Mutating a nanobody against a Bacillales DUF2584 protein

The target was a DUF2584 domain-containing protein from Bacillales, possibly just one domain of it: MGFSIEVNGEIVTHNQAERLGDRSFRLVKDGYHLYPLDSKVDIQIEEQKPPFGTAVITKVEWSSGWTTLFYELVSLSSVN

The starting binder was a nanobody (VHH), numbered here sequentially along its chain: EVKLVESGGGLVQPGGSLRLSCAASGSTVSLFLMGWYRQTPGKQRDLVADIGSSGSTRYGDSVKGRFTISRDNTKNTVYLQMNSLKPEDTAVYYCYGFDDDENVYWGQGTQVTVSS

Predicted structure:
């Protein structure tokens, strides 16, 4: 048994993201997660809620059972 | 409750200029990412420009060099100076804000029409 990795196609923040700069964020998630790098992904607060925008993941770090995700906010979604 | 109100839109000839304003109320927006999107009928909103709390700016490729975004935190207001306007700039322009809690705020939109 090696290790478990969850493959994710979108960023789910649960409002836990830390702002690092004007458009830059860091998010720590439990477990090991794989994300596409350098391409746009949807970003949302909860798994089954509409995305509030799109972001580009610039770095993913794995350490001690945690994933640290670094991303840049690209666009925001409109809601009527 | 944050409210964003755009003003300054209108009808202008090609080559002309307009200045849009976005006045915020209900909260101080000095720490928000603030900006402008525009939308033509049947299309998604496109980024025009935004400005971060540090003063960093970002522009859409089609407006770079012609439009300037700025903010005046003492007036809780963001501005978009639009120069050398083209018919392709015709759209509804929306102000937006993004706070530290991942809330997104949009204004009602203001129409800009560039036509001879």
């Amino acid at each position: 048994m090696g290790f478990s990795i969850e493959v994710n196609g979108e960023i789910v923040t649960h409002n836990q993201a830390e702002r690092l700069g004007d458009r830059s964020f860091r998010l720590v998630k439990d477990g090991y997660h794989l994300y596409p790098l350098d391409s746009k992904v949807d970003i949302q607060i909860e798994e089954q809620k509409p995305p509030f925008g799109t972001a580009v993941i610039t770095k993913v770090e794995w350490s001690s059972g945690w994933t640290t995700l670094f991303y840049e906010l690209v666009s925001l979604s409109s809601v009527n | 409750e944050v409210k964003l109100v755009e003003s300054g839109g209108g009808l202008v000839q090609p080559g002309g200029s307009l200045r849009l304003s976005c006045a915020a109320s209900g909260s101080t927006v000095s720490l928000f990412l603030m900006g402008w999107y525009r939308q033509t009928p049947g299309k998604q909103r496109d980024l025009v420009a935004d400005i971060g709390s540090s003063g960093s700016t970002r522009y859409g490729d089609s407006v770079k060099g012609r439009f300037t975004i700025s903010r005046d935190n003492t007036k809780n207001t963001v501005y978009l100076q639009m120069n050398s306007l083209k018919p392709e700039d015709t759209a509804v322009y929306y102000c937006y804000g993004f706070d530290d809690d991942e809330n997104v705020y949009w204004g009602q939109g203001t129409q800009v029409t560039v036509s001879s």

The site spanned target loops and strands. The binder's CDR2 loop met target Asp22 and Arg23, while CDR3 reached target Thr13, Asn15 and Arg19 and a hydrophobic patch of Phe25, Phe52, Leu73 and Leu76. The binder's framework lay along target residues 76 to 78. All structures and outcomes were computed, and none was tested by experiment.

The first candidate, R58D+D101L, gave a large predicted loss of affinity. In CDR2, Arg58 had rested against target Arg23 despite their like charges and hydrogen-bonded to the backbone of target Val74. The shorter aspartate hardly reached Arg23, so opposite charges yielded no salt bridge. In CDR3, Leu101 lost a backbone hydrogen bond to target Asn15, and Asp100 lost its salt bridge to target Arg19.

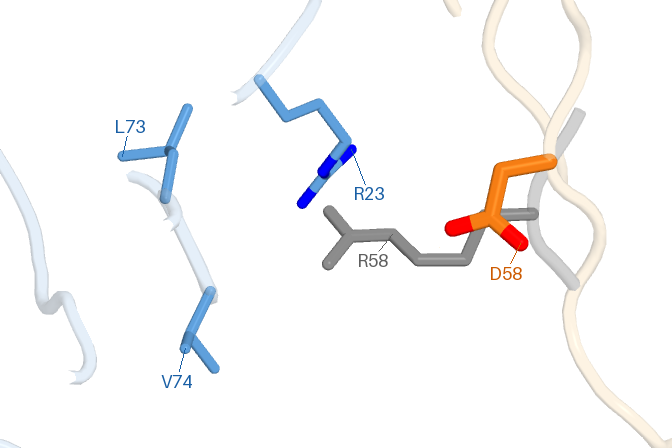
R58D near target Arg23, Leu73 and Val74, with the old side chain gray, the new one orange and target residues blue. Only one of the repeated predictions is pictured each time, with dashes for its possible hydrogen bonds; the text follows the consensus of the predictions, so the two can differ.

Predicted affinity fell with S54R+E102Q. In CDR2, Arg54 kept the backbone hydrogen bond to target Asp22 but lacked the one from serine's hydroxyl. In CDR3, Gln102 exchanged hydrogen bonds to target Thr13 and Asn15 for one to target Tyr71. Either mutation could have been responsible.

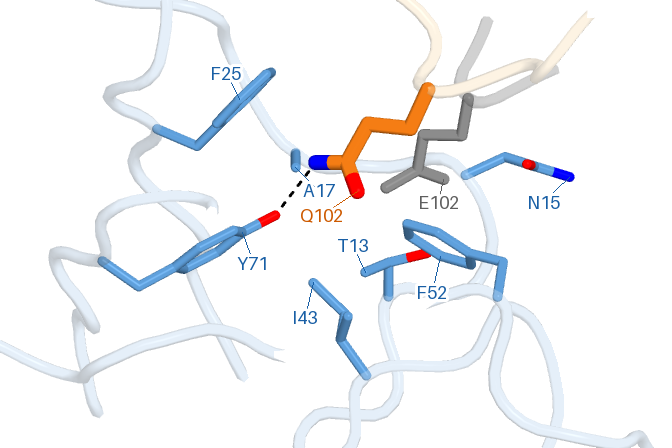
E102Q among target Thr13, Asn15, Phe25, Phe52 and Tyr71.

V104Q, in CDR3, was predicted to impair binding. Valine had packed against target Leu76, whereas glutamine lay against target Phe52, and the loop's hydrogen bonds to target Asn15 disappeared. A long polar side chain probably suited this hydrophobic spot less well.

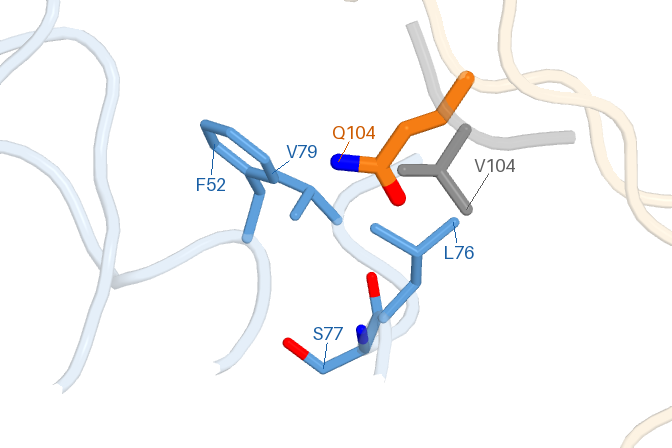
V104Q beside target Phe52 and Leu76.

The CDR3 pair D100M+E102Q brought a predicted loss. Methionine still touched target Arg19 but, being uncharged, could not retain the salt bridge. Gln102 again left target Thr13 and Asn15 for Tyr71, and the effects of removing the two acids could not be separated.

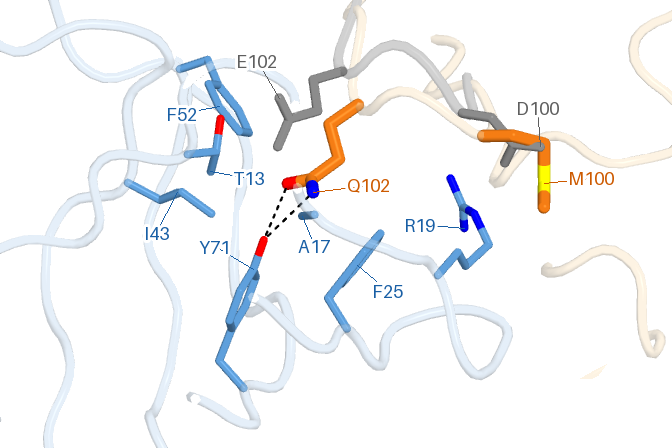
D100M+E102Q near target Thr13, Arg19, Phe25, Phe52 and Tyr71.

With V104K, predicted affinity fell. Lysine kept valine's contact with target Leu76, added packing on target Phe52 and hydrogen-bonded to the target backbone at Phe52, Ser77 and Val79. These richer contacts did not explain the result. As with glutamine, drawing a flexible polar group out of water may have cost more than it returned.

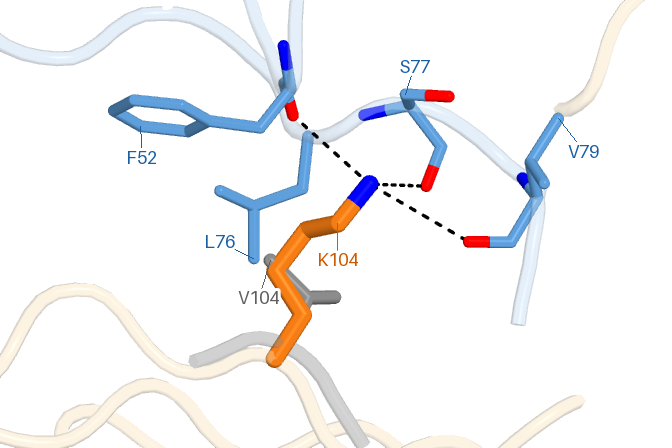
V104K with target Phe52, Leu76, Ser77 and Val79.

F98D, in CDR3, was predicted to impair binding severely. Phenylalanine had touched target Phe25, Phe52, Leu73 and Leu76. Aspartate gave up that packing for a salt bridge to target Arg19, and binder Glu102 lost contact with target Asn15 and Phe52. A charge beside the hydrophobic patch was probably expensive.

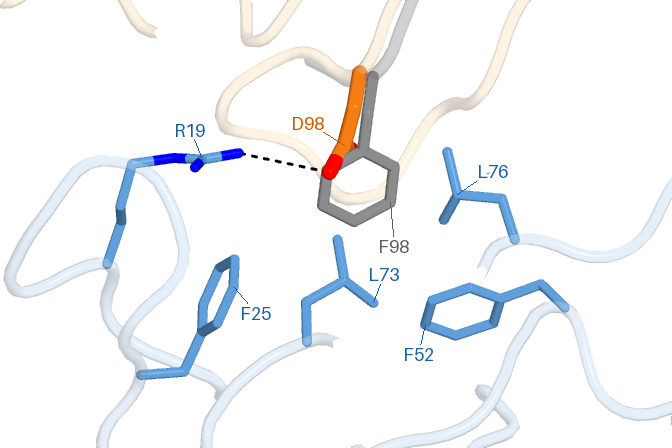
F98D near target Arg19, Phe25, Phe52, Leu73 and Leu76.

L33F+Y96W produced a large predicted loss. Leu33 in CDR1 had packed against target Arg23, and Tyr96 in CDR3 against target Leu76. The candidate could not be placed reliably on the target, so crowding by the larger rings remained only a guess.

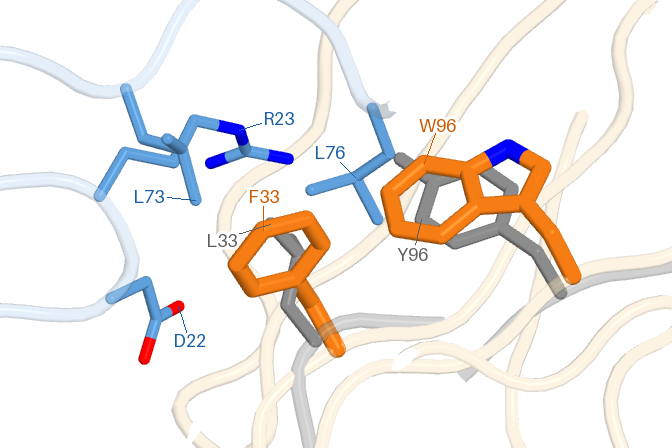
L33F+Y96W with target Asp22, Arg23, Leu73 and Leu76.

F98V+E102L lowered predicted affinity. Val98 only grazed target Leu76, and Leu102 touched target Phe25 but could not make glutamate's hydrogen bonds to target Thr13 and Asn15. Binder Phe32 gained packing on target Arg19, Asp22 and Phe25, apparently too little to compensate.

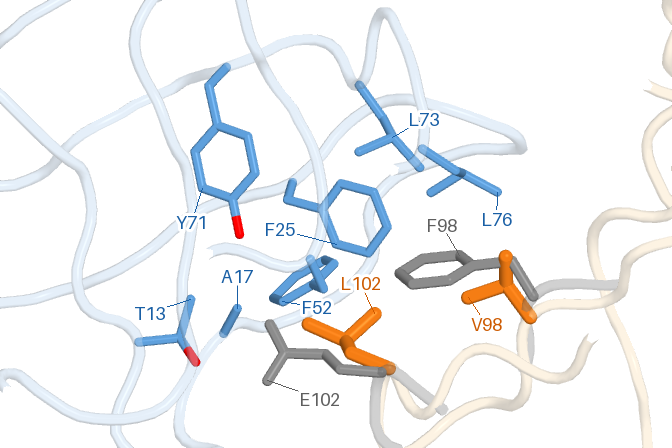
F98V+E102L among target Thr13, Phe25, Phe52 and Leu76.

S56Q, in CDR2, led to a predicted loss. Serine's hydroxyl had hydrogen-bonded to target Asp22 and Arg23, but with glutamine only the backbone bond to Arg23 survived. The longer side chain probably carried its polar tip beyond these partners.

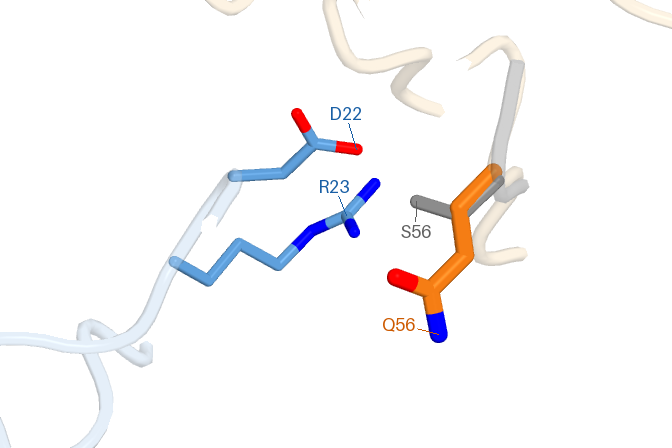
S56Q beside target Asp22 and Arg23.

With F98V alone, predicted affinity rose, and this candidate replaced the starting binder as the working design. The ring's broad hydrophobic contact was lost, as was the hold of binder Glu102 on target Thr13. In exchange, Val98, Asp99 and Asp100 in CDR3 formed backbone hydrogen bonds with target Arg19, and framework Tyr37 packed against target Leu76. A small nonpolar residue may have let the loop settle without the charge penalty of aspartate. The result also implicated E102L in the earlier loss from F98V+E102L.

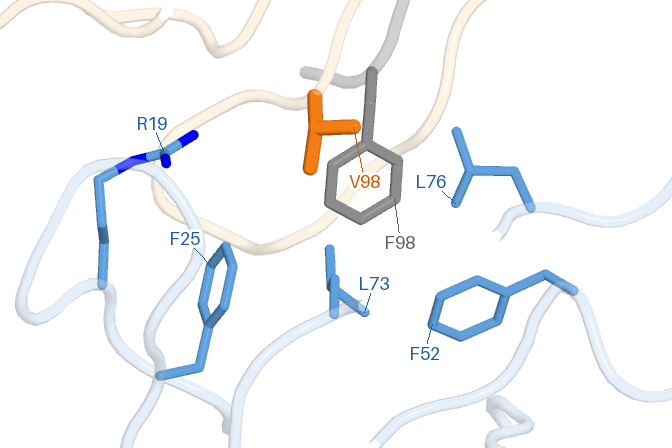
F98V near target Arg19, Phe25, Phe52, Leu73 and Leu76.

Predicted affinity fell steeply when G52T+G55Y was added in CDR2. Both glycines had only brushed the target. Binder Thr52 now packed against target Asp22 and Arg23 and hydrogen-bonded to Asp22, while Tyr55 found no stable partner. However, binder Ser53 and Ser54 lost their backbone bonds to Asp22, and binder Leu33 left Arg23. One or both glycines may have been needed for the loop's shape.

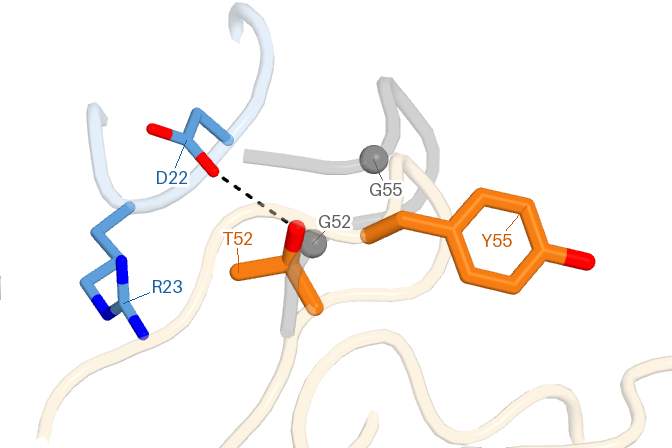
G52T+G55Y beside target Asp22 and Arg23.

L31G+Y96L was predicted to improve binding, and both mutations joined F98V in the working design. Position 31 in CDR1 remained at the edge of contact with target Arg19, and Leu96 packed against target Leu76 as tyrosine had. Framework Trp106 gained packing on target Ser77, while binder Glu102 lost a contact with target Leu73. These small shifts neither explained the gain nor showed which mutation supplied it.

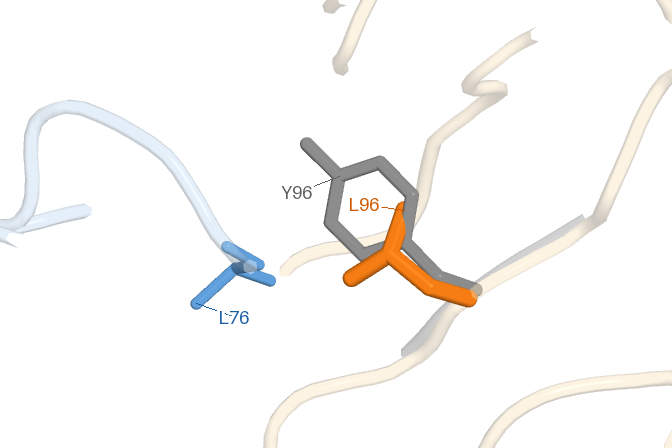
Y96L beside target Leu76.

S56I+R58Y caused a large predicted loss. Isoleucine could not make serine's hydrogen bonds to target Asp22 and Arg23, and tyrosine did not reproduce arginine's bond to target Val74. Both new CDR2 residues merely skimmed the target, suggesting that hydrophobic bulk was a poor substitute for well-placed polar groups.

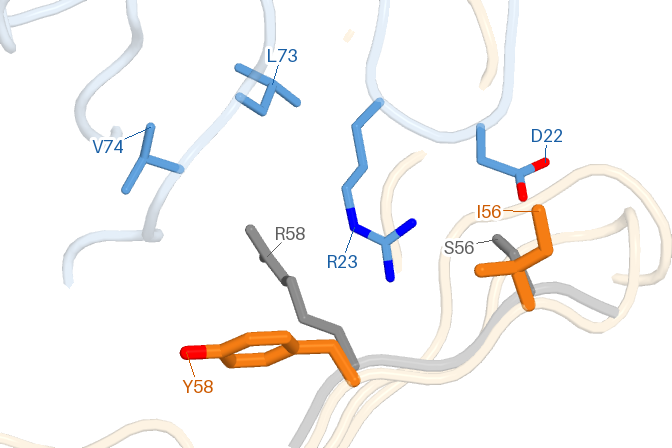
S56I+R58Y with target Asp22, Arg23, Leu73 and Val74.

For I51P+D99E, predicted affinity fell sharply. Ile51 in CDR2 had scarcely touched target Arg23, and Asp99 in CDR3 had bonded to target Arg19 through its backbone. No dependable pose emerged from which to read new contacts. Proline may have distorted the base of CDR2, though its effect was not isolated.

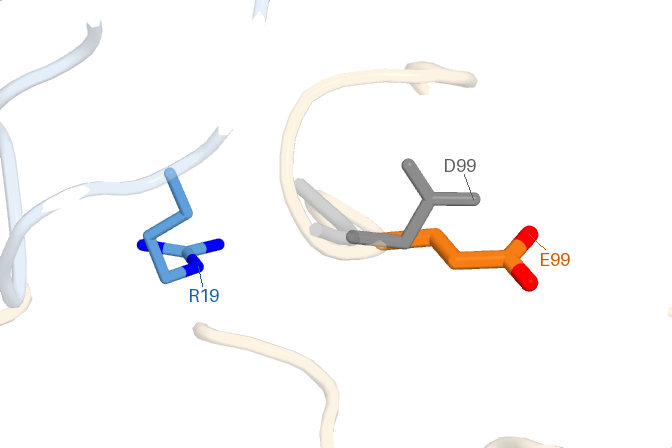
D99E near target Arg19, with the candidate laid onto the working design's pose.

D50W+D99T was predicted to impair binding greatly. Asp50 in CDR2 had formed a salt bridge with target Arg23, which a bulky, neutral tryptophan could not supply. The candidate's placement was uncertain, leaving the fate of the backbone bond from position 99 to target Arg19 unknown.

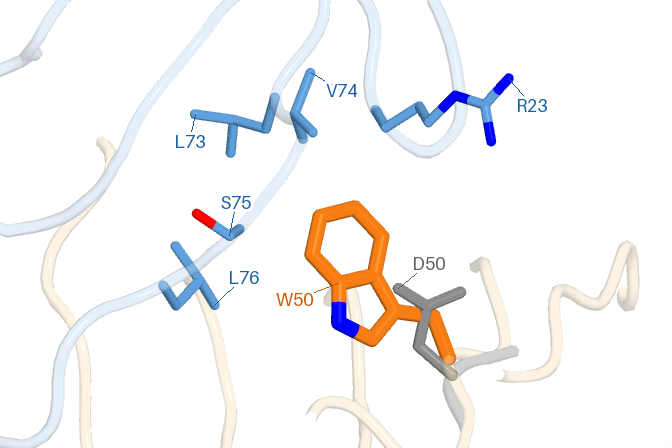
D50W with target Arg23 and Leu73 through Leu76.

S56N left predicted affinity about unchanged, and the working design kept serine. Asparagine retained side-chain and backbone hydrogen bonds to target Arg23, although binder positions 53 and 56 lost their side-chain bonds to target Asp22. Set beside S56Q, this suggested that a short polar residue able to engage Arg23 was enough.

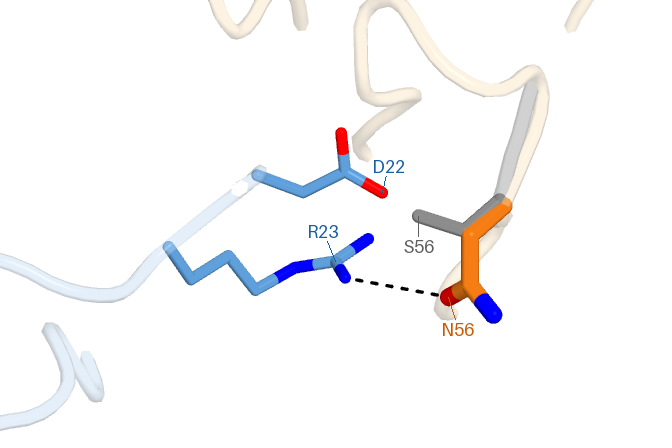
S56N beside target Asp22 and Arg23.

T57A+E102L gave a large predicted loss. Position 57 in CDR2 had little contact with target Arg23 before or after. Binder Glu102 had by now been packing against target Ala17, Phe25, Phe52 and Tyr71 and hydrogen-bonding to Tyr71, whereas leucine kept only Phe25. Binder Asp100 also lost its backbone bond and packing with target Arg19. E102L seemed the likelier cause, though T57A may have contributed.

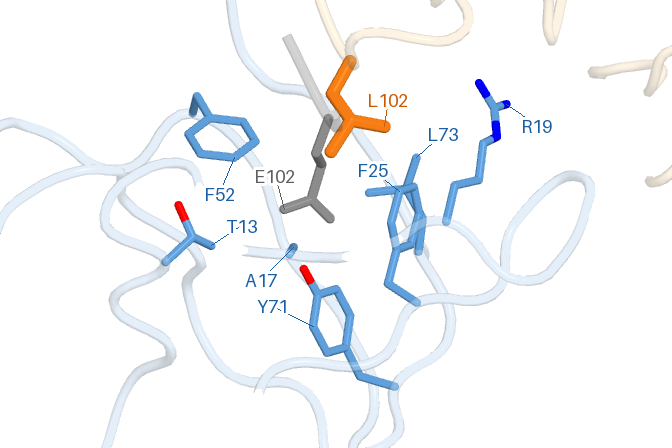
E102L among target Ala17, Arg19, Phe25, Phe52 and Tyr71.

G31E made no appreciable difference to predicted binding and was not carried forward. Like glycine, glutamate at this CDR1 position hardly met target Arg19, and no salt bridge formed.

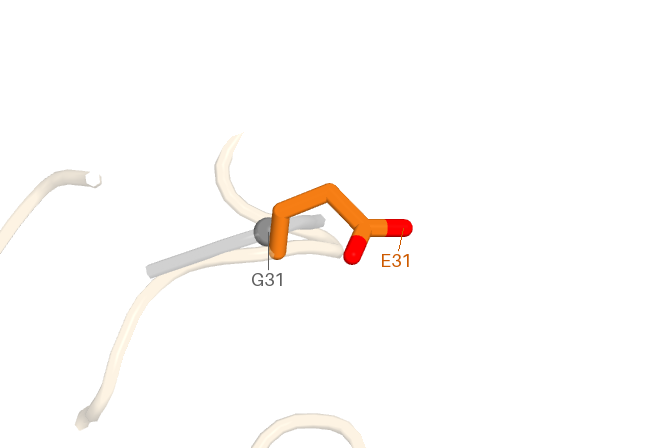
Close-up of G31E in the binder.

The best design overall was L31G+Y96L+F98V, with a confidently modelled interface and a large predicted gain over the start: EVKLVESGGGLVQPGGSLRLSCAASGSTVSGFLMGWYRQTPGKQRDLVADIGSSGSTRYGDSVKGRFTISRDNTKNTVYLQMNSLKPEDTAVYYCLGVDDDENVYWGQGTQVTVSS

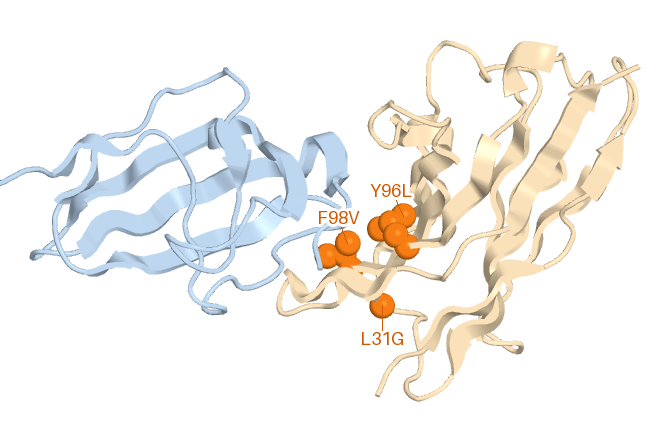
The final complex, with the target pale blue, the binder pale orange and the side chains that differ from the start as orange spheres.

Around target Asp22 and Arg23, the predictions favored a compact, polar CDR2. In the binder this meant Asp50 for the salt bridge, serines at 53 and 54, serine or asparagine at 56, and Arg58 reaching the target backbone, with glycines retained at 52 and 55 and Leu33 packing alongside. At target Arg19, they favored a small nonpolar Val98, hydrogen bonds from the CDR3 backbone and a salt bridge from Asp100. Binder Glu102, which ended beside target Tyr71, fared better than glutamine or leucine, although those were tried only in pairs. Target Leu76 was best covered by the binder's hydrophobic Tyr37, Leu96, Val104 and Trp106, while peripheral position 31 accepted glycine or glutamate.

The predictions disfavored aspartate at binder position 98, long polar residues at 56 or 104, and the combinations that put bulk or proline into CDR2. New hydrogen bonds or salt bridges did not by themselves raise predicted affinity, particularly when they brought charge to the target's hydrophobic patch.